# Side-chain changes in a minibinder against a CheX-like protein

The target was a chemotaxis phosphatase CheX-like domain-containing protein from Micrococcales.

Target sequence: MPIAIPDPKPIKDLFESLLGRDVSMLPLDKPVVPTARRACCVGLYVDTDQNVKALVAADLPLAARAGAALGLVPKAGADTAIENDELPAALYDNFYEVMNIFSSLFNVGDPEDHLKLSQVFQPGMVIPTDAAKMLRGLGKRADFTLSVDGYGDGALGVVVPF

Starting binder sequence: SKEREVIKRDNLIIDYLPDLNLVILRFKGFIETKEDQEKIVKALKEIREKYKEILSKKKIKTPAGLVLLIVQVGKEKN

Backbone model:
């Protein structure tokens, strides 16, 4: 059973409800993928056989800002992480759990096909070749700019590989 | 820790440890459905309000914030 890209409204609603503040969301034509100039968190979502069926990428600004908002860390804490191009453990741990909860957005069909978060690569980590190919390969994707009220902007990419 | 609190909500057990800047949600199985999402959201809203009250009582202006950890316990739901 193929996994579908979640519609934009459920994604927006998840971030708003989880972070306890308004989030605006706009489509983004450019893929959110880690590069030498763009650190990203990358989460892998697996079925019961441990096959990767979806990936979510968040750039460092989104991970920092959402991670801070979740735990009521002041905006300055997120801004410092972005300026340093490095995600502190506390913000990473919080954003990890945002990605963990994100799995529910894939799970609209039969329970046999439900996905769970398997692994998250921190910004700046070398992503395994298989995961990198899935992020850039053929398949379905949707990318967005998210604006977290009180914190600022970041980018999210959702990928369903072959 | 003076402010440690155990909160039970359906299939969630929450260890709220504000002195350690920590919230641990013990969840049966993995986070799977929208119902799971909604239960966690409701718990987090409650925890954030409690944290704000503590910050106000202690007159803390620049809080370190909370770290959320979700721990899967028991057998998987499927």
């Amino acid at each position: 059973m193929p996994i579908a890209i979640p519609d934009p409204k459920p994604i927006k609603d998840l971030f708003e409800s989880l972070l306890g503040r308004d989030v605006s969301m706009l489509p983004l034509d450019k893929p959110v993928v880690p590069t030498a100039r763009r650190a990203c968190c990358v989460g892998l979502y697996v079925d019961t056989d441990q096959n990767v069926k979806a990936l979510v990428a968040a750039d460092l600004p989104l991970a920092a800002r959402a991670g801070a908002a979740l735990g009521l860390v002041p905006k300055a804490g997120a801004d410092t992480a972005i300026e340093n191009d490095e995600l502190p453990a506390a913000l990473y741990d919080n954003f990890y759990e945002v990605m963990n909860i994100f799995s529910s957005l894939f799970n609209v069909g039969d329970p046999e096909d439900h996905l769970k978060l398997s692994q998250v690569f921190q910004p700046g980590m070398v992503i395994p070749t298989d995961a990198a190919k899935m992020l850039r390969g053929l398949g379905k994707r949707a990318d967005f700019t998210l604006s977290v009220d009180g914190y600022g902007d970041g980018a999210l990419g959702v990928v369903v590989p072959f | 820790s003076k402010e440690r609190e155990v909160i039970k909500r359906d299939n969630l057990i929450i260890d709220y440890l504000p002195d350690l800047n920590l919230v641990i949600l013990r969840f049966k199985g993995f986070i799977e459905t929208k119902e799971d999402q909604e239960k966690i959201v409701k718990a987090l809203k409650e925890i954030r309000e409690k944290y704000k009250e503590i910050l106000s009582k202690k007159k803390i202006k620049t809080p370190a914030g909370l770290v959320l950890l979700i721990v899967q316990v028991g057998k998987e739901k499927n």

All structures and outcomes here were computed, and none was confirmed by experiment.

## 1. Phe30Tyr/Tyr51Trp

In the starting binder, which served as the reference, loop residue Phe30 rested against target Lys116 and helix residue Tyr51 against target Leu72. When both changes were introduced, predicted binding was greatly weakened. The new rings kept those partners, but binder Pro63 lost contact with target Pro74. The bulkier tryptophan may have displaced that loop.

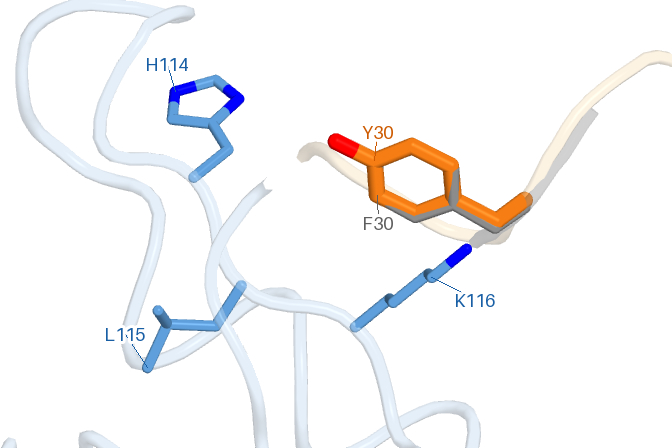
Phe30Tyr, with the old side chain gray, the new one orange, and target His114, Leu115 and Lys116 blue. These views use one predicted model apiece and draw its polar contacts as dashes; some don't hold up in repeat predictions, and the text doesn't count them.

## 2. Ile31Gln/Val41Thr

Binder loop residue Ile31 touched target Asn100 and Ile101, its backbone hydrogen-bonding to Ser103, while helix residue Val41 met target Ser17 and Leu18. With both replaced, the modelled hold loosened sharply. The binder sat differently, and neither new residue made steady contact. Polar groups probably suited these packing positions poorly.

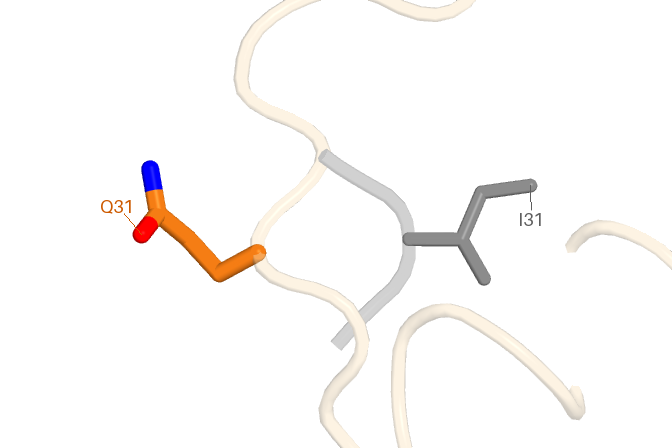
Close-up of Ile31Gln, with the two binders superimposed.

## 3. Leu66Arg/Leu69Ile

Binder loop residue Leu66 lay against target Gly71, its backbone hydrogen-bonding to that glycine and to target Asn94. Binder strand residue Leu69 touched target Asp93. This pair seemed to hurt predicted binding badly. No reliable complex emerged, so neither change could be singled out.

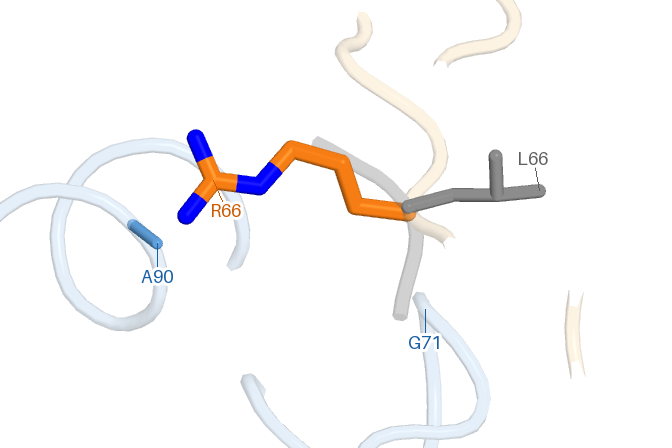
Leu66Arg overlaid on the reference pose, beside target Gly71 and Ala90.

## 4. Tyr51Trp

This variant changed only binder Tyr51, which leaned on target Leu72. Computed engagement was much reduced relative to the reference. The binder's placement became uncertain, perhaps because the larger ring did not fit. Tryptophan alone could therefore have accounted for the loss in variant 1.

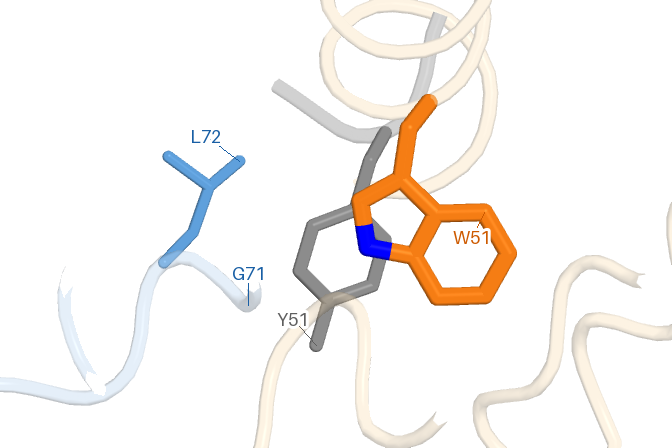
Tyr51Trp beside target Gly71 and Leu72.

## 5. Val67Leu

Val67, on the binder strand, contacted target Ala90. The takeaway for leucine here was that predicted binding deteriorated. It reached both Ala90 and Asp93 on the target, while binder Leu69 lost its contact with Asp93. The longer side chain may have intruded on its neighbour's site.

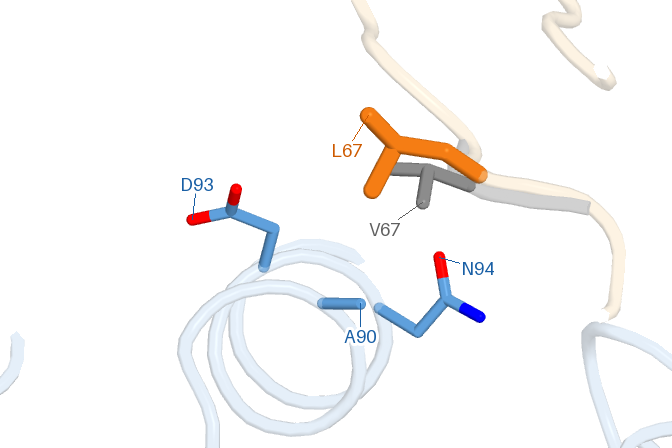
Val67Leu with target Ala90, Asp93 and Asn94.

## 6. Val67Ser/Asn78Val

Binder Val67 sat against target Ala90, whereas the binder's terminal Asn78 had no steady partner. With these changes, affinity was expected to decrease. Ser67 only grazed target Ala90 and Asn94, Val78 stayed free, and binder Leu69 again lost target Asp93. Valine at 67 may have helped seat the strand, although the serine was not tested alone.

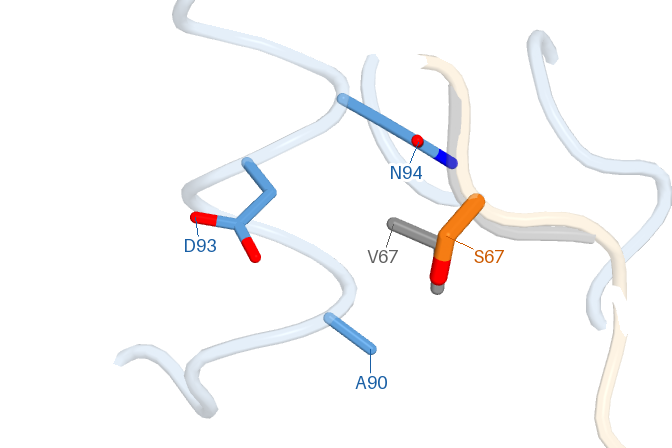
Val67Ser with target Ala90, Asp93 and Asn94.

## 7. Arg48Ile/Val67Leu

From the binder helix, Arg48 hydrogen-bonded to the backbone of target Leu18 and Leu70 and lay along Leu72. Binder Val67 touched target Ala90. When both changes entered the reference, predicted binding was severely weakened. No dependable pose was found. Val67Leu alone had cost less, suggesting further harm from isoleucine, whose side chain cannot donate hydrogen bonds.

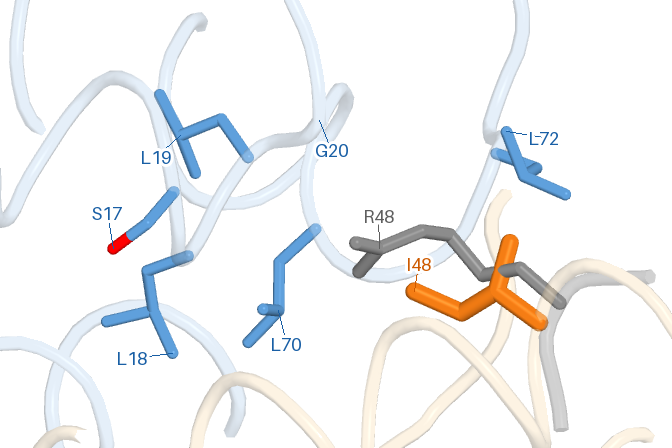
Arg48Ile overlaid on the reference pose, near target Leu18, Leu70 and Leu72.

## 8. Arg48Gln

Glutamine replaced binder Arg48, which bridged the target backbone at Leu18 and Leu70. With it present, the modelled grip stayed about the same. Gln48 kept the bond to target Leu70 and the contact with Leu72. Binder Lys45 gained contact with target Ser17, while binder Leu68 lost target Leu70. A neutral hydrogen-bond donor apparently sufficed, but the reference kept arginine.

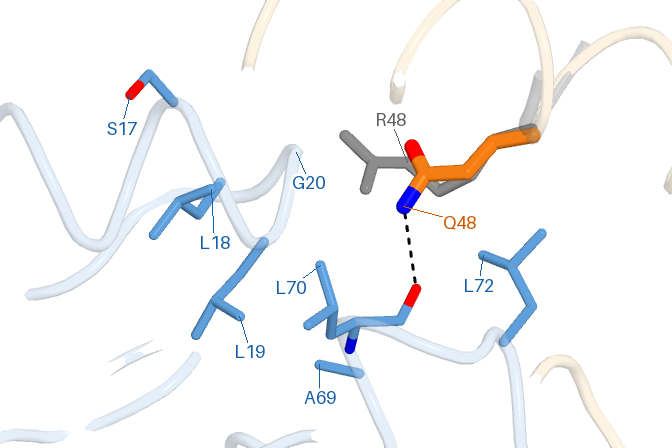
Arg48Gln near target Leu18, Ala69, Leu70 and Leu72.

## 9. Lys45Arg/Ala64Gly

Binder helix residue Lys45 only brushed target Ser17, as loop residue Ala64 did target Val73. These changes seemed neutral for predicted binding and were not kept. Both contacts remained marginal, so there was probably little to gain or lose.

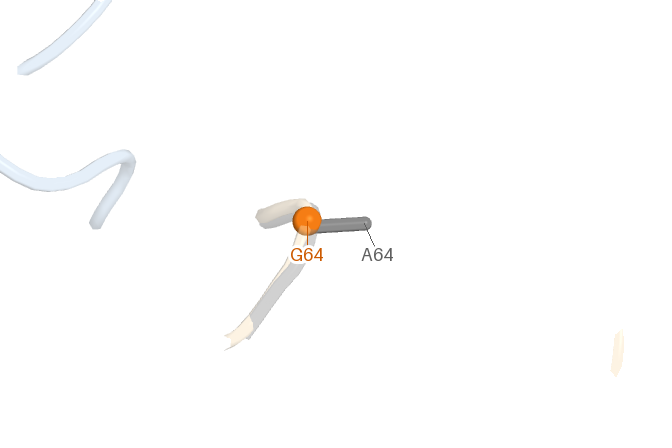
Close-up of the binder change Ala64Gly.

## 10. Arg48Val/Ala64Leu

Binder Arg48 bonded to the target backbone, and binder Ala64 skimmed target Val73. Computed engagement with valine and leucine in their places fell far below the reference. The binder could not be placed reliably. Losing the donor at 48 would fit variants 7 and 8, though added bulk at 64 might also have mattered.

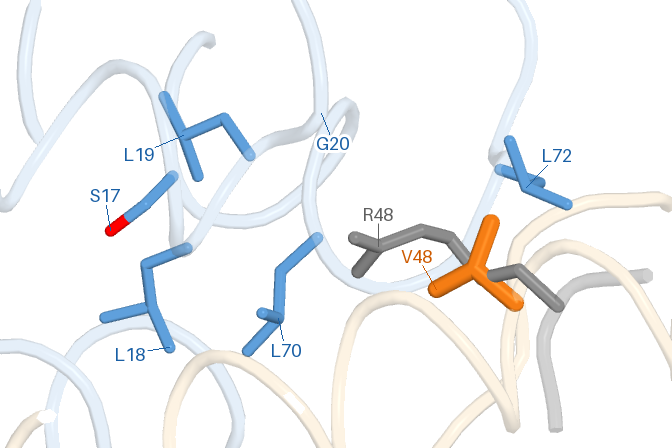
Arg48Val overlaid on the reference pose, near target Leu18, Leu70 and Leu72.

## 11. Ile31Ala

Binder Ile31 nestled against target Asn100 and Ile101. On trimming it to alanine, predicted binding deteriorated steeply. No trustworthy pose remained. Alanine could in principle still make the backbone bond to target Ser103, so the missing hydrophobic bulk was the likely cause.

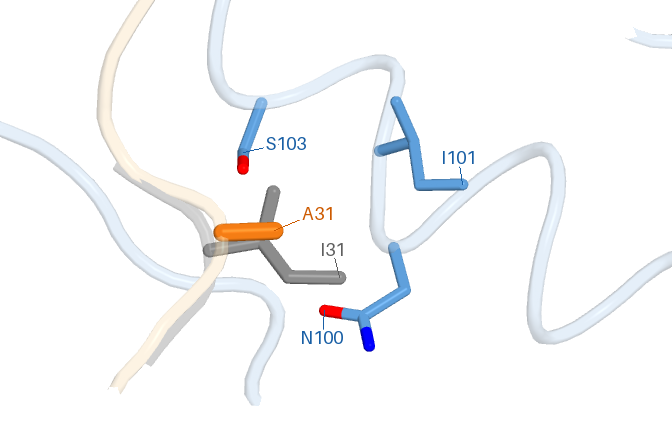
Ile31Ala with target Asn100, Ile101 and Ser103.

## 12. Pro63Ile/Ile70Val

Binder loop residue Pro63 met target Pro74. Binder strand residue Ile70 touched target Glu97 and Ile101, its backbone bonding to the glutamate. With both changed, affinity was expected to drop sharply. The complex was too uncertain to interpret. A looser loop or reduced packing against target Ile101 could have been responsible.

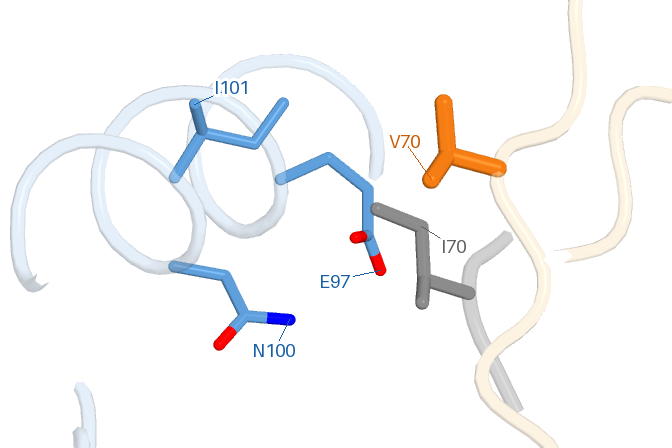
Ile70Val with target Glu97, Asn100 and Ile101.

## 13. Gly65Tyr/Leu68His

Binder loop residue Gly65 lightly touched target Gly71, Leu72 and Val73. Binder strand residue Leu68 contacted target Leu70 and Glu97, its backbone bonding to Asn94. When these changes were introduced, predicted binding was greatly weakened. No convincing pose emerged. Tyrosine may have crowded the loop, or histidine may have been too polar beside target Leu70.

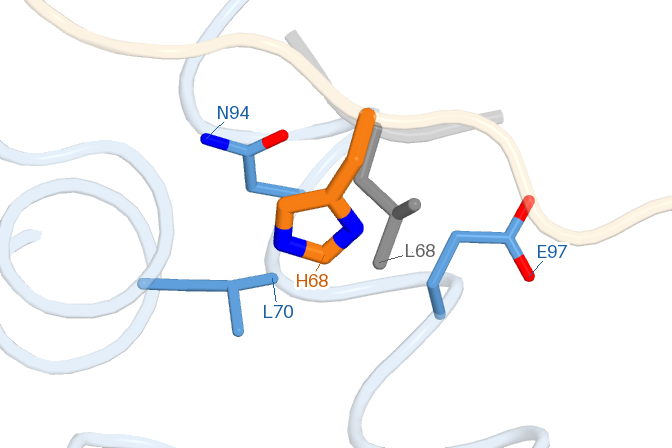
Leu68His overlaid on the reference pose, with target Leu70, Asn94 and Glu97.

## 14. Glu32Lys

Binder loop residue Glu32 touched and hydrogen-bonded to target His114, while its backbone bonded to target Asn107. With lysine present, the modelled hold loosened. The packing and backbone bond survived, but the bond to His114 vanished, probably because lysine's side chain could not act as an acceptor.

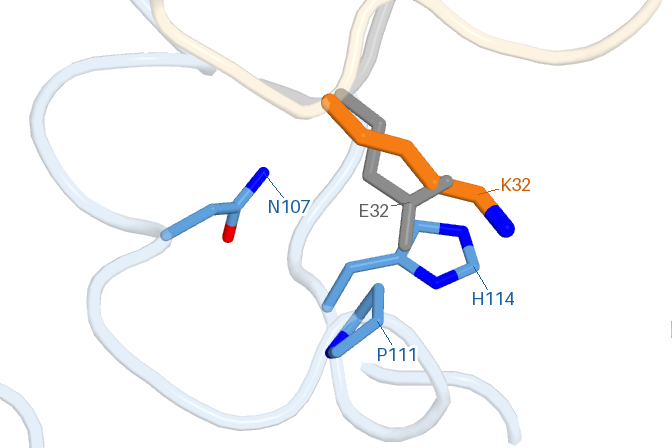
Glu32Lys with target Asn107, Pro111 and His114.

## 15. Gln37Val

Gln37, on the binder helix, lay against target Leu14 and Ile101. Valine seemed neutral for predicted binding and was not adopted. It kept only Ile101, and binder Ile31, Val41 and Arg48 lost their links to target Asn100, Leu18 and Leu70, respectively. The contacts did not explain why this cost so little.

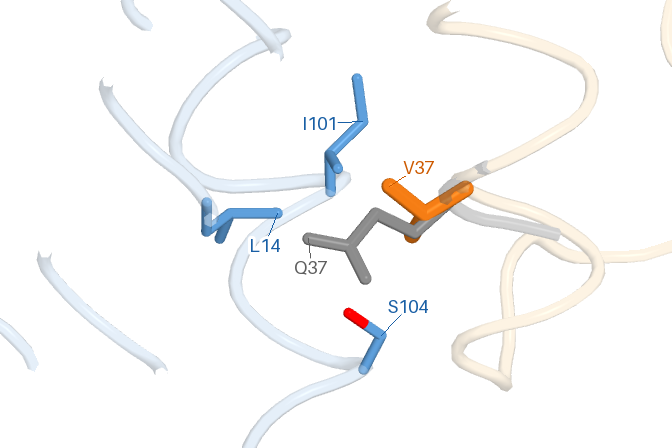
Gln37Val with target Leu14, Ile101 and Ser104.

## 16. Leu69Lys

Leu69, on the binder strand, rested against target Asp93. The takeaway for lysine was that predicted binding improved. Lys69 preserved the contact and added a salt bridge to Asp93, its positive charge probably suiting this acidic stretch of helix better than a hydrocarbon did. This variant became the reference.

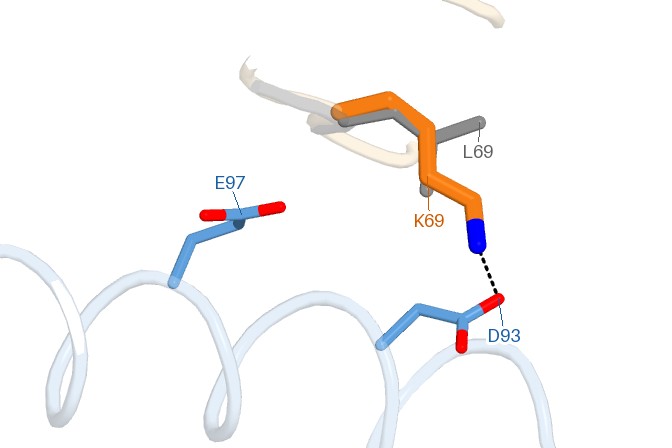
Leu69Lys with target Asp93 and Glu97.

## 17. Leu44Ile/Leu68Ile

Binder helix residue Leu44 grazed target Leu18 and Leu70, while binder Leu68 touched target Leu70 and Glu97. With isoleucine at both positions, affinity was expected to increase over the Lys69 reference.

Ile44 remained a light contact, now also brushing target Ile101. Ile68 kept target Leu70 and the backbone bond to Asn94 but left Glu97. Binder Lys45 settled against target Ser17, and binder Arg48 traded its bond to the target backbone at Leu18 for bonds at Leu19 and Ala69. The altered branching may have subtly reseated the helix, though neither change could be credited alone. Both were carried into the reference.

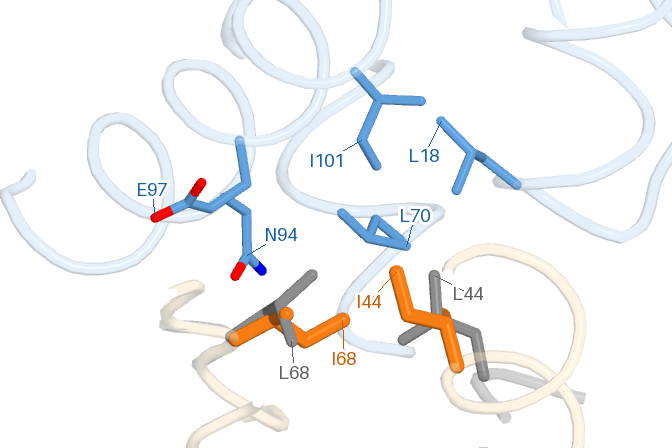
Leu44Ile/Leu68Ile with target Leu18, Leu70, Asn94, Glu97 and Ile101.

## 18. Ile31Lys/Val41Leu

Binder Ile31 contacted target Asn100 and Ile101, and binder Val41 contacted target Ser17 and Leu18. With both changed, computed engagement was much reduced relative to the updated reference. Leu41 additionally reached target Leu14, but Lys31 had no steady partner. Binder Phe30, Glu32 and Gln37 lost their packing against target Lys116, His114 and Leu14, respectively. Given variant 11, losing Ile31 was the likelier cause.

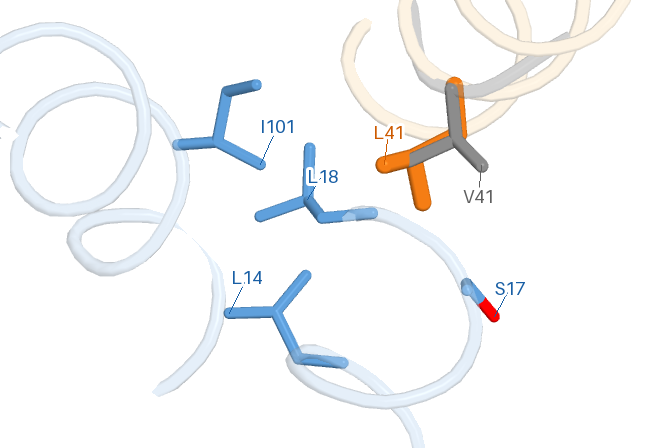
Val41Leu with target Leu14, Ser17, Leu18 and Ile101.

## 19. Glu32Val

Valine replaced binder Glu32, the hydrogen-bond partner of target His114. When it was introduced into the reference, predicted binding was weakened. Like lysine, it kept the packing and the backbone bond to target Asn107 but lost the bond to His114. That shared loss suggested the missing acceptor mattered more than charge reversal.

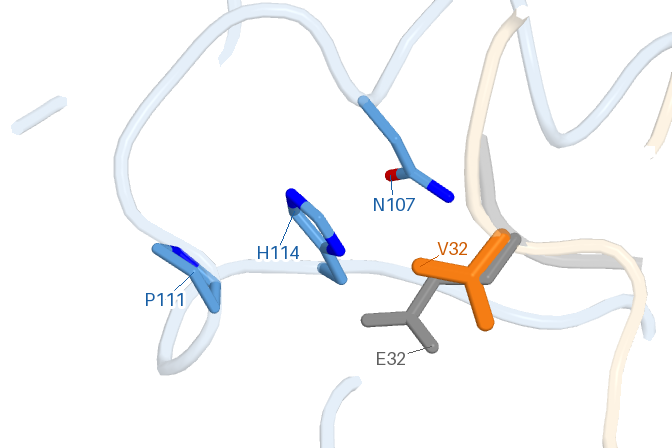
Glu32Val with target Asn107, Pro111 and His114.

## What the predictions favored

The best design was variant 17, carrying Leu44Ile/Leu68Ile/Leu69Lys. It was predicted to bind far better than the starting binder, with a confidently modelled interface.

Final binder sequence: SKEREVIKRDNLIIDYLPDLNLVILRFKGFIETKEDQEKIVKAIKEIREKYKEILSKKKIKTPAGLVIKIVQVGKEKN

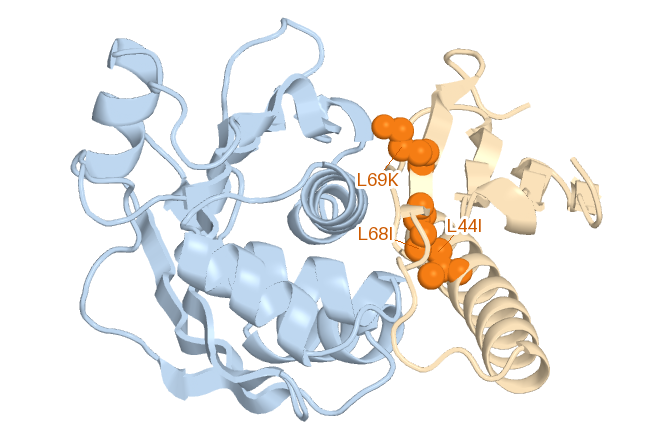
The whole final complex, with the target pale blue, the binder pale orange and the Leu44Ile/Leu68Ile/Leu69Lys side chains as orange spheres.

The predictions favored closely fitted hydrophobic side chains: binder Ile31, Ile40 and Ile70 against target Ile101, binder Val41 against target Leu18, and binder Ile68, paired with Ile44, at target Leu70. Size mattered too, with tyrosine preferred to tryptophan at binder position 51 and valine to leucine at 67.

Around that packing, they favored a positive charge at binder position 69 for target Asp93, an acceptor such as glutamate at 32 for target His114, and a donor such as arginine or glutamine at 48 for the target backbone. The binder's own backbone supplied hydrogen bonds at 31, 32, 66, 68 and 70, so the shape of those segments appeared worth preserving.

Binder positions 37, 45 and 64 tolerated valine, arginine and glycine, respectively, without gain. The predictions argued against small or polar residues at 31, extra bulk at 51 or 67, loss of the acceptor at 32 and, on evidence from paired changes only, branched hydrophobic residues at 48.